The surface this nanobody covers is a patch of beta strands and adjoining loops on the cyanophage baseplate Pam3 plug gp18 domain-containing protein. It takes in both ends of the target chain shown here and mixes hydrophobic, polar and acidic side chains.

The target sequence is: MNISEIPLSADNQNFAITIAGTAYRMRLVWRDAFWCLDLLNGDQTSIALSLPLLAGADLLAPYAYLNLGFSMFVNSDTEGQENPTKTDLGIYSHLYVVTE

The starting nanobody, a VHH of 125 residues, is: EVQLVESGGGVVQPGGSLRLSCAASGFTLERYTISWVRQAPGKGPEWVSIILYNTDYTLYADSVKGRFTISRDNSKNTLYLQMNSLRPEDTALYYCARDKVPRLGEPSDNMIDHSSQGTLVTVSS

Predicted starting complex, target first:
Amino acid sequence: MNISEIPLSADNQNFAITIAGTAYRMRLVWRDAFWCLDLLNGDQTSIALSLPLLAGADLLAPYAYLNLGFSMFVNSDTEGQENPTKTDLGIYSHLYVVTE
Amino acid sequence: EVQLVESGGGVVQPGGSLRLSCAASGFTLERYTISWVRQAPGKGPEWVSIILYNTDYTLYADSVKGRFTISRDNSKNTLYLQMNSLRPEDTALYYCARDKVPRLGEPSDNMIDHSSQGTLVTVSS
């Protein structure tokens, strides 16, 4: 099992990313009270849309049937469990990917 | 001076249990991501379990899920690994490590910041 941080900024963003040798695209959008993540294939077809960045569980748990080979989690540098805020994403809150 | 000192290894029969301890000094254990790592004879290191900084959120390798439990006692600055239902394939040198989580896509020369010396766990009848 390996854990890495996906580098983010506190901005709406759209970027290509490689996870365990496979190309994906990610989009992050702030929506009212929390960040949402879209995960797309390298050809930009959808895998999972509007995943809320909520602490405490694997963000991809509803998509376990896809057997993507990785999990994603958020964690805050602030004590206690808090979701990333509009301004702390990538600074004091972090997105992690776990691969086997 | 940062130090990690482990204890609790030994010889146990299949199906038995052991509890490993890792006492930290020179830093506050809760402020860092800490893991248990094992290395079986003739194999590379394998991350067994991780506890994330500032939370009690824990992760386990599939090979040990449901059998091993990582925990942290912040008042004693000590990490534990409770190992139940031990199997011969769990035989390895076990050590605790303060992890330096790399950024995805960046070169990572060392994912381990500091580690203990290791304690041998032998599971055999």
């Amino acid at each position: 099992m390996n854990i890495s941080e996906i580098p983010l900024s506190a901005d709406n963003q759209n970027f290509a990313i490689t996870i365990a040798g496979t190309a994906y695209r990610m989009r992050l959008v702030w929506r009212d009270a929390f960040w949402c993540l879209d995960l797309l294939n390298g050809d930009q077809t959808s895998i999972a849309l509007s995943l809320p960045l909520l602490a405490g569980a694997d963000l991809l748990a509803p998509y376990a049937y896809l057997n993507l080979g990785f999990s994603m989690f958020v964690n805050s540098d602030t004590e206690g469990q808090e979701n990333p805020t509009k301004t702390d994403l990538g600074i004091y809150s972090h997105l992690y990917v776990v691969t086997e | 001076e940062v130090q990690l000192v482990e204890s609790g290894g030994g010889v146990v029969q299949p199906g038995g249990s052991l509890r490993l301890s890792c006492a930290a000094s020179g830093f506050t254990l809760e402020r860092y991501t800490i893991s248990w790592v094992r290395q079986a004879p003739g194999k590379g290191p394998e991350w067994v379990s991780i506890i994330l900084y500032n939370t009690d959120y824990t992760l386990y390798a599939d090979s040990v899920k449901g059998r091993f439990t990582i925990s942290r006692d912040n008042s004693k600055n000590t990490l534990y690994l409770q190992m139940n239902s031990l199997r011969p394939e769990d035989t390895a040198l076990y050590y605790c490590a303060r992890d330096k989580v790399p950024r995805l896509g960046e070169p990572s020369d060392n994912m381990i910041d500091h580690s203990s010396q290791g304690t041998l766990v032998t599971v055999s009848s």

Residues are numbered sequentially along each chain, without an antibody numbering scheme. All structures here are computed, and their effects on binding are predicted rather than measured. Each variant is compared with the parent sequence, meaning the best design up to that point.

Does the nanobody bind the target better with P102G? No, it is predicted to bind worse. Neither version settles into a reliable position on the target, so contacts cannot explain the result. Glycine frees a backbone that proline restrains, which may matter in this long binding loop. The binder keeps P102.

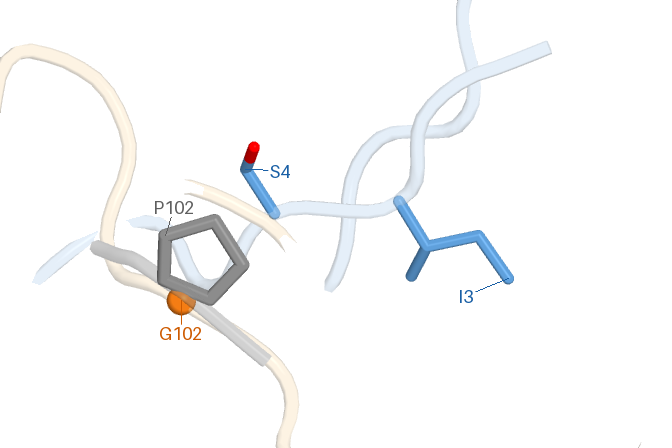
The P102G change is shown with target I3 and S4, with the old side chain in gray, the new residue in orange and the target's residues in blue. Throughout, dashed lines are the polar contacts of just the one model drawn; the text goes by what most predictions agree on, which may be fewer bonds.

Can you tell whether binding gets worse or better with the T33F variant? Better, according to the prediction. With threonine the binder has no dependable placement, whereas the variant's F33 rests against target Y96. A large aromatic ring plausibly reaches a surface that a short, polar side chain cannot. T33F is carried forward.

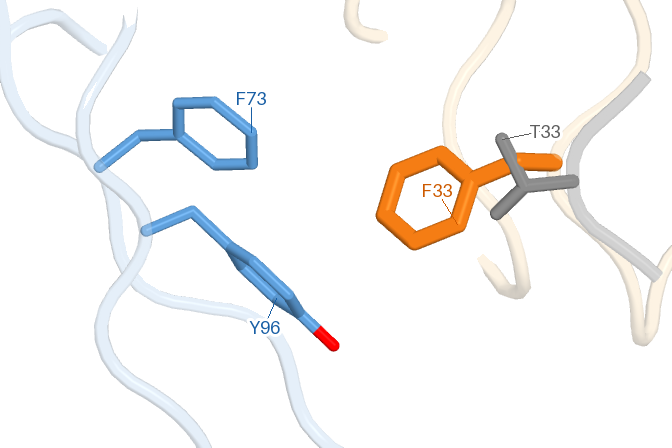
The T33F change is shown with target F73 and Y96.

True or false: compared with the parent sequence, L104Q changes binding very little. False; predicted binding deteriorates. Binder L104 lies against target S4, I17 and V97, and its backbone hydrogen-bonds to that of target E5. Glutamine keeps the backbone bond, adds a hydrogen bond to S4 and touches target E5 and I6, but gives up I17.

Elsewhere, binder R103 gains a salt bridge with E5, while binder Y53 stops packing against target Y96. The new polar contacts apparently do not repay the loss of leucine from a partly hydrophobic site, and L104 stays.

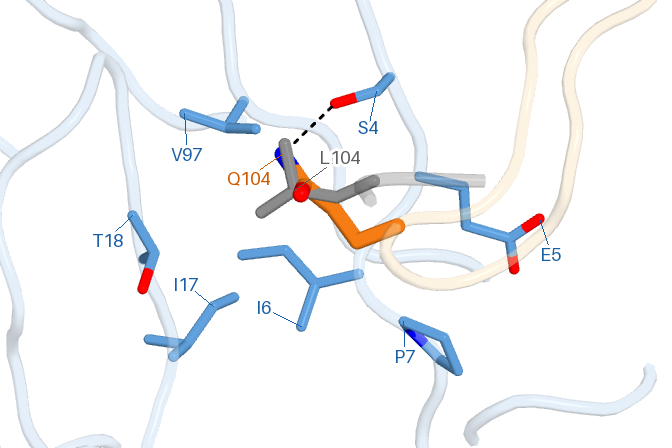
The L104Q change is shown among target residues including S4, E5, I6, I17 and V97.

Should you prioritize I34M when choosing which binders to make? Yes; predicted binding rises sharply. Neither isoleucine nor methionine makes lasting contact with the target here, although binder L52 now meets target N75. Position 34 usually points into a nanobody's core, so methionine may adjust how the neighboring loops sit, but the contacts alone do not explain so large a gain. I34M joins T33F in the parent sequence.

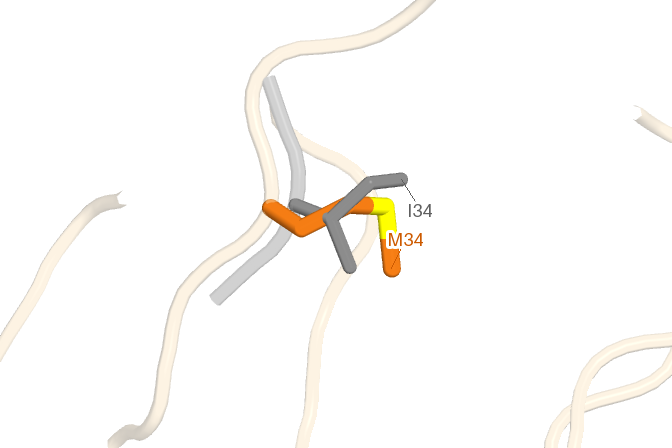
The I34M change is shown with no target residue near enough to be drawn.

Would swapping the parent sequence for the Y53F variant improve our hit? No, it is a large predicted setback. Binder Y53 fits against target N75 and D77, with a backbone hydrogen bond to N75 and further hydrogen bonds to D77 and target Y96. Phenylalanine lacks the hydroxyl and makes none of these bonds, lying instead against target F73, V74, N75 and Y96.

The whole binder shifts, picking up contacts elsewhere but separating its F33 from target F73 and its L52 from N75. This suggests that the hydroxyl helps hold the binder in register. Y53 is kept.

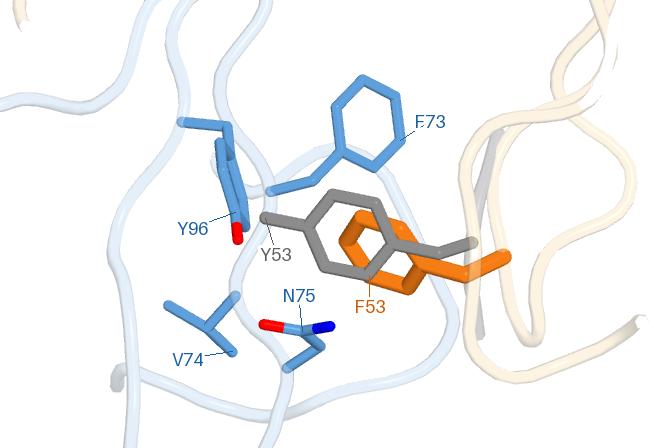
The Y53F change is shown with target F73, V74, N75 and Y96, with the old binder laid onto the new pose.

True or false: L59E would cost the binder some of its binding. True, and the modelled loss is large. Binder L59 nestles against target M1 and F73, while glutamate only grazes target M1 and S71. A carboxylate is costly to remove from water and is probably a poor partner for methionine and phenylalanine. The parent sequence retains L59.

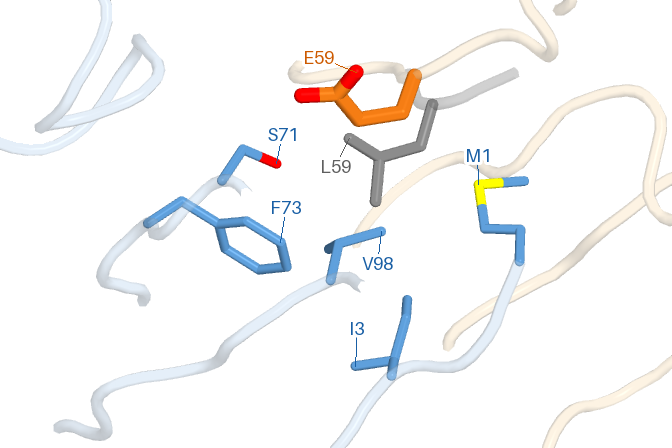
The L59E change is shown with target M1, I3, S71, F73 and V98.

Does the nanobody bind better with V101T? No, it is expected to bind far worse. Binder V101 contacts target I3, S4 and Y96. Threonine keeps I3 and Y96 but loses S4; binder L52 also leaves target N75, though binder M111 gains target N2. Because valine and threonine are nearly the same shape, the likely cost is a hydroxyl replacing a methyl group in hydrophobic surroundings. V101 remains.

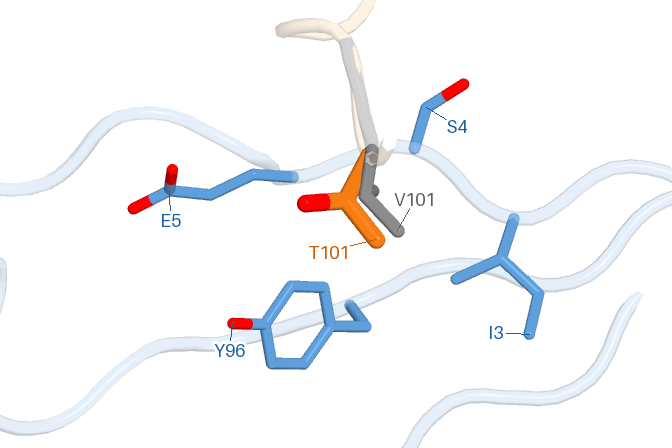
The V101T change is shown with target I3, S4, E5 and Y96.

Can you tell whether the P102F variant binds worse or better? Much worse, by the prediction. Binder P102 makes a main-chain hydrogen bond with the backbone of target E5. Phenylalanine keeps it and adds a similar bond with target I3, yet binder L59 loses target M1 and binder V101 loses target S4.

Since glycine also fares worse here, a reasonable inference is that proline's rigidity shapes the loop in a way that extra contacts do not replace. P102 stays.

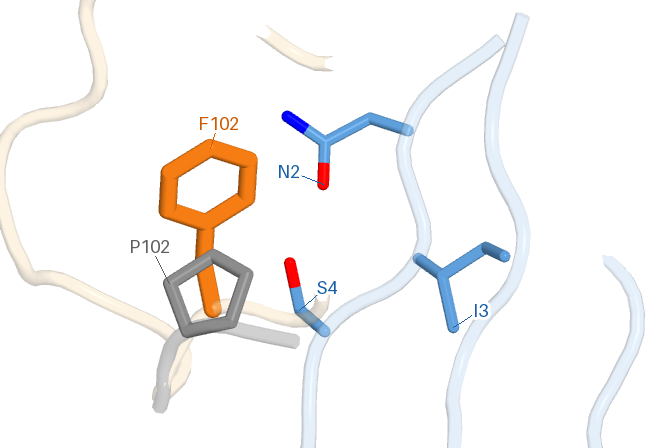
The P102F change is shown with target N2, I3 and S4.

True or false: L52V makes very little difference relative to the parent sequence. False; computed binding improves greatly. Leucine and valine both sit against target F73 and N75, so their partners do not explain the gain. The shorter, beta-branched valine may fit the space with less strain or steady its own strand. L52V is carried forward alongside T33F/I34M.

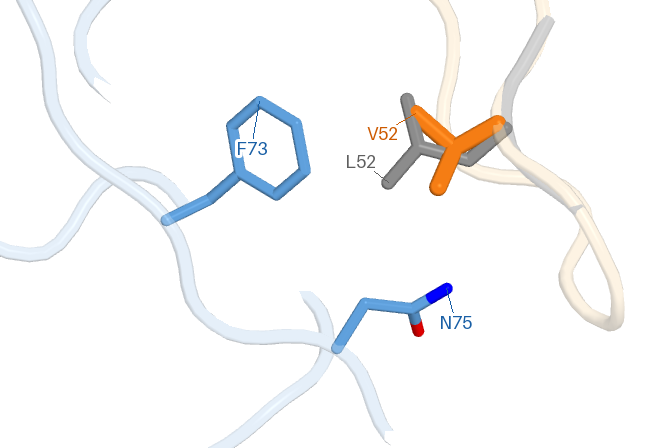
The L52V change is shown with target F73 and N75.

Should V52W be a priority among the binders you make? No, move it down; predicted binding falls. Tryptophan keeps valine's contacts with target F73 and N75 and extends to target Y96. Around it, however, binder F33 loses F73, binder Y53 loses its hydrogen bond to target D77, and binder Y57 comes away from target A57. The bulky ring seems to make room for itself at its neighbors' expense, and V52 is retained.

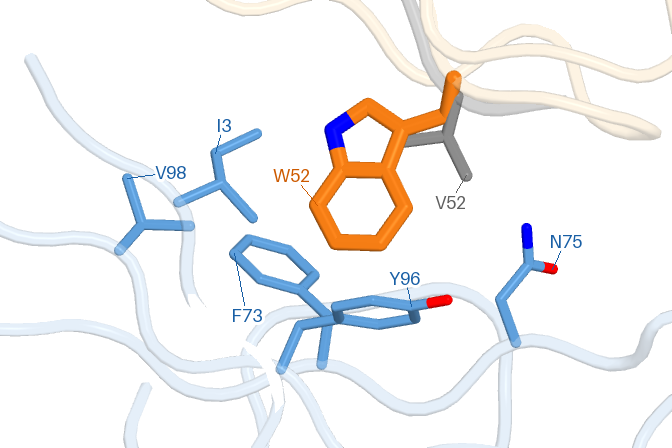
The V52W change is shown with target I3, F73, N75, Y96 and V98.

Would replacing the parent sequence with the Y53N variant give us a better hit? No, the prediction is a setback. Asparagine hydrogen-bonds to target N75, but lacks tyrosine's packing and its hydrogen bonds to target D77 and Y96. Taken with Y53F, this suggests that the site rewards a ring and a polar tip together, with the ring carrying the hydroxyl out to its partners. The binder keeps Y53.

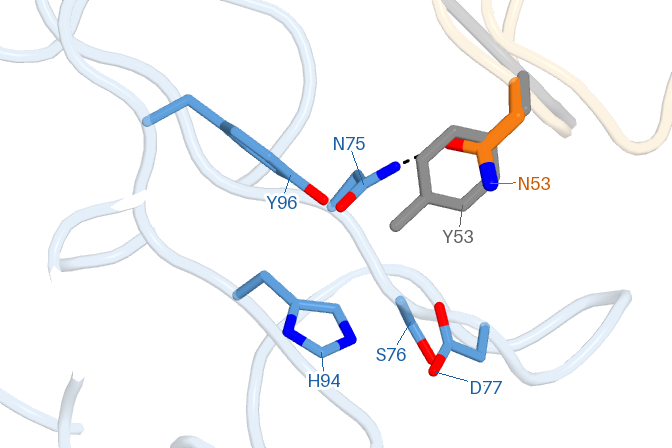
The Y53N change is shown with target N75, S76, D77, H94 and Y96.

True or false: R31H would weaken the binder's hold on the target. False; predicted binding stays about the same. Binder R31 forms a salt bridge with target E79. Histidine offers E79 a hydrogen bond instead, and binder N54 also comes to rest against it. This acidic loop residue appears to accept either polar partner. With no clear gain, R31 stays in the parent sequence.

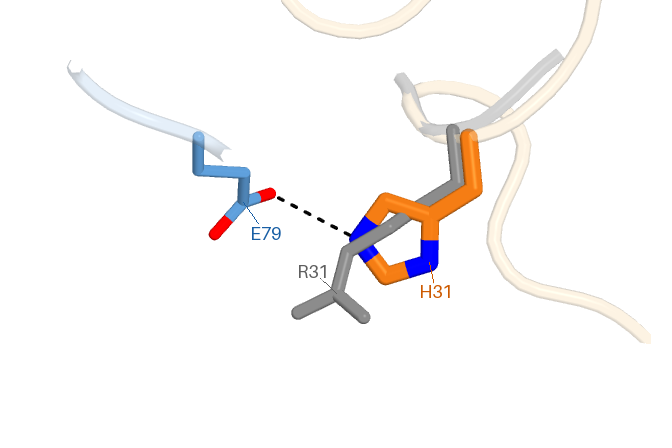
The R31H change is shown with target E79.

Is the target bound better with V52K? No, far worse in the prediction. Valine sits against target F73 and N75, whereas the lysine variant cannot be placed reliably, leaving no new contacts to interpret. A long, charged side chain is presumably hard to bury beside F73, consistent with compact valine also outranking leucine and tryptophan. V52 remains.

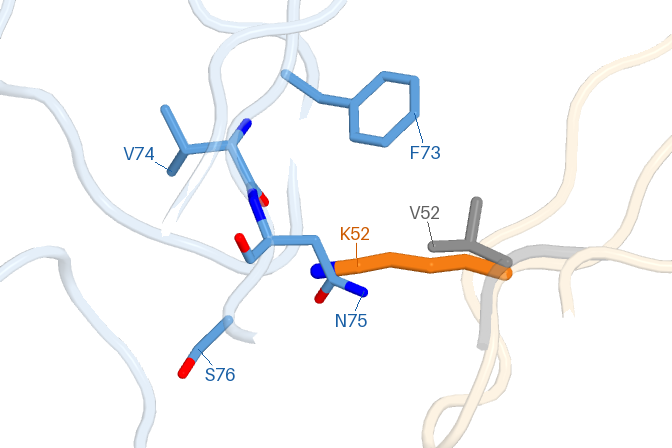
The V52K change is shown with target F73, V74, N75 and S76, with the variant laid onto the earlier design's pose.

Can you say which way binding moves with L59W? It is predicted to get worse. In the current parent sequence, binder L59 touches target M1, F73 and V98. Tryptophan keeps these and adds target D58 and S71, but the salt bridge from binder R31 to target E79 disappears, as does the contact of binder D62 with target E100.

The larger ring may disturb how the binder sits. Together with L59E, this points to a hydrophobic side chain of moderate size, and L59 is kept.

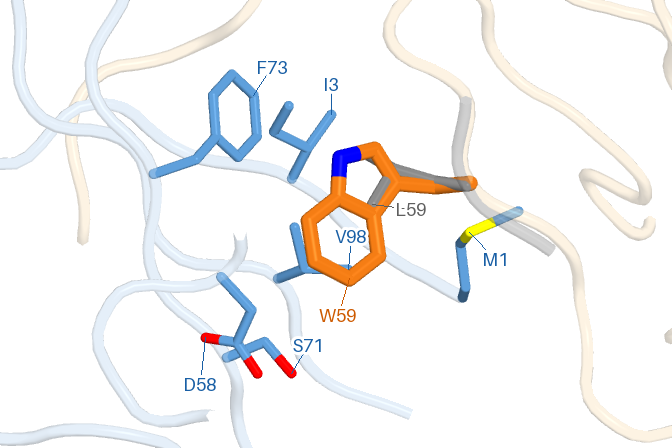
The L59W change is shown with target M1, I3, D58, S71, F73 and V98.

True or false: N54T leaves binding much as it is in the parent sequence. False; modelled binding deteriorates sharply. Binder N54 only brushes the target stretch from S76 to E79. Threonine engages it more closely, hydrogen-bonding to the S76 backbone and pressing against E79, while binder R31 loses its salt bridge with E79.

R31H gives up that bridge at no evident cost, so its loss alone is an unlikely explanation. Threonine's branching may suit this binder loop poorly, but the contacts leave the cause open. N54 stays.

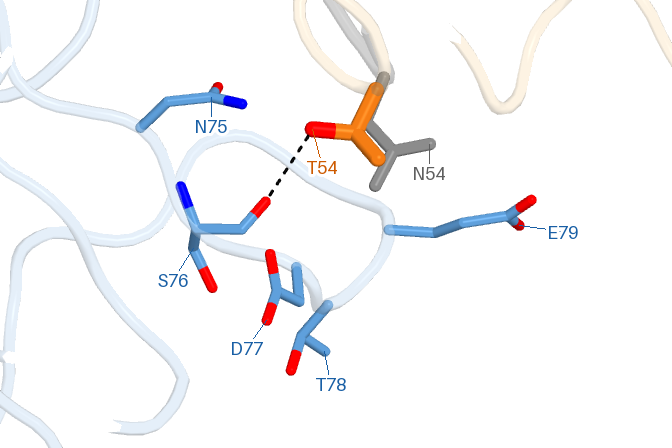
The N54T change is shown with target N75, S76, D77, T78 and E79.

Should you put F33L near the front of the queue for making? No; expected binding falls steeply. In this parent sequence, binder F33 spans target I3, F73 and Y96. Leucine scarcely reaches I3, and binder M111 loses that residue, although binder V101 gains target E5. With both threonine and leucine ranking below phenylalanine, the site seems to need the reach and flat face of a ring. F33 is retained.

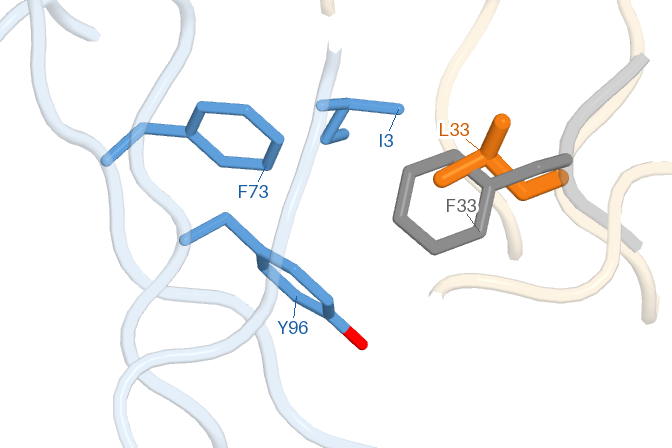
The F33L change is shown with target I3, F73 and Y96.

The best design overall is T33F/I34M/L52V, which has a confidently modelled interface and is predicted to bind far better than the starting nanobody.

Its sequence is: EVQLVESGGGVVQPGGSLRLSCAASGFTLERYFMSWVRQAPGKGPEWVSIIVYNTDYTLYADSVKGRFTISRDNSKNTLYLQMNSLRPEDTALYYCARDKVPRLGEPSDNMIDHSSQGTLVTVSS

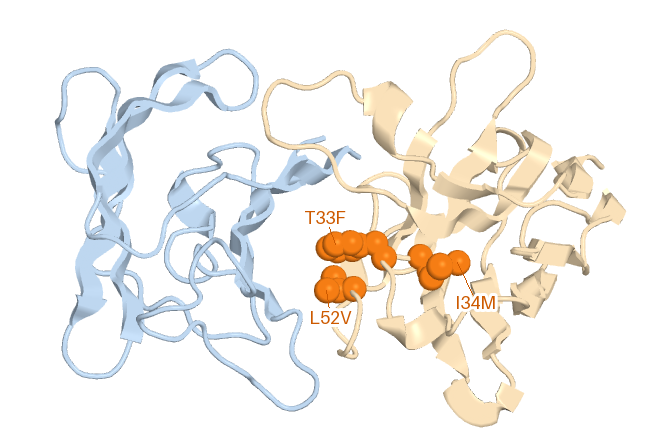
The whole final complex is shown with the target in pale blue, the binder in pale orange and the side chains that differ from the start as orange spheres.

The predictions favor a binder that covers target M1, I3, F73, Y96 and V98 with closely fitted hydrophobic side chains: an aromatic F33, a compact V52, a medium-sized L59 and a nonpolar V101. Along the target's edge, they favor a rigid P102 and a hydrophobic L104, both pairing their backbones with target E5. They also prefer M34 behind the interface, though it has no steady contact of its own.

On the polar side, the predictions favor binder Y53, whose ring and hydroxyl engage target N75, D77 and Y96, and asparagine over threonine at binder position 54. Either arginine or histidine serves at position 31, opposite target E79. They disfavor charge or excess bulk at binder positions 52 and 59, polar replacements at 101 and 104, and smaller side chains at 33 and 53, and they give no reason to prefer a variant simply because it touches more of the target.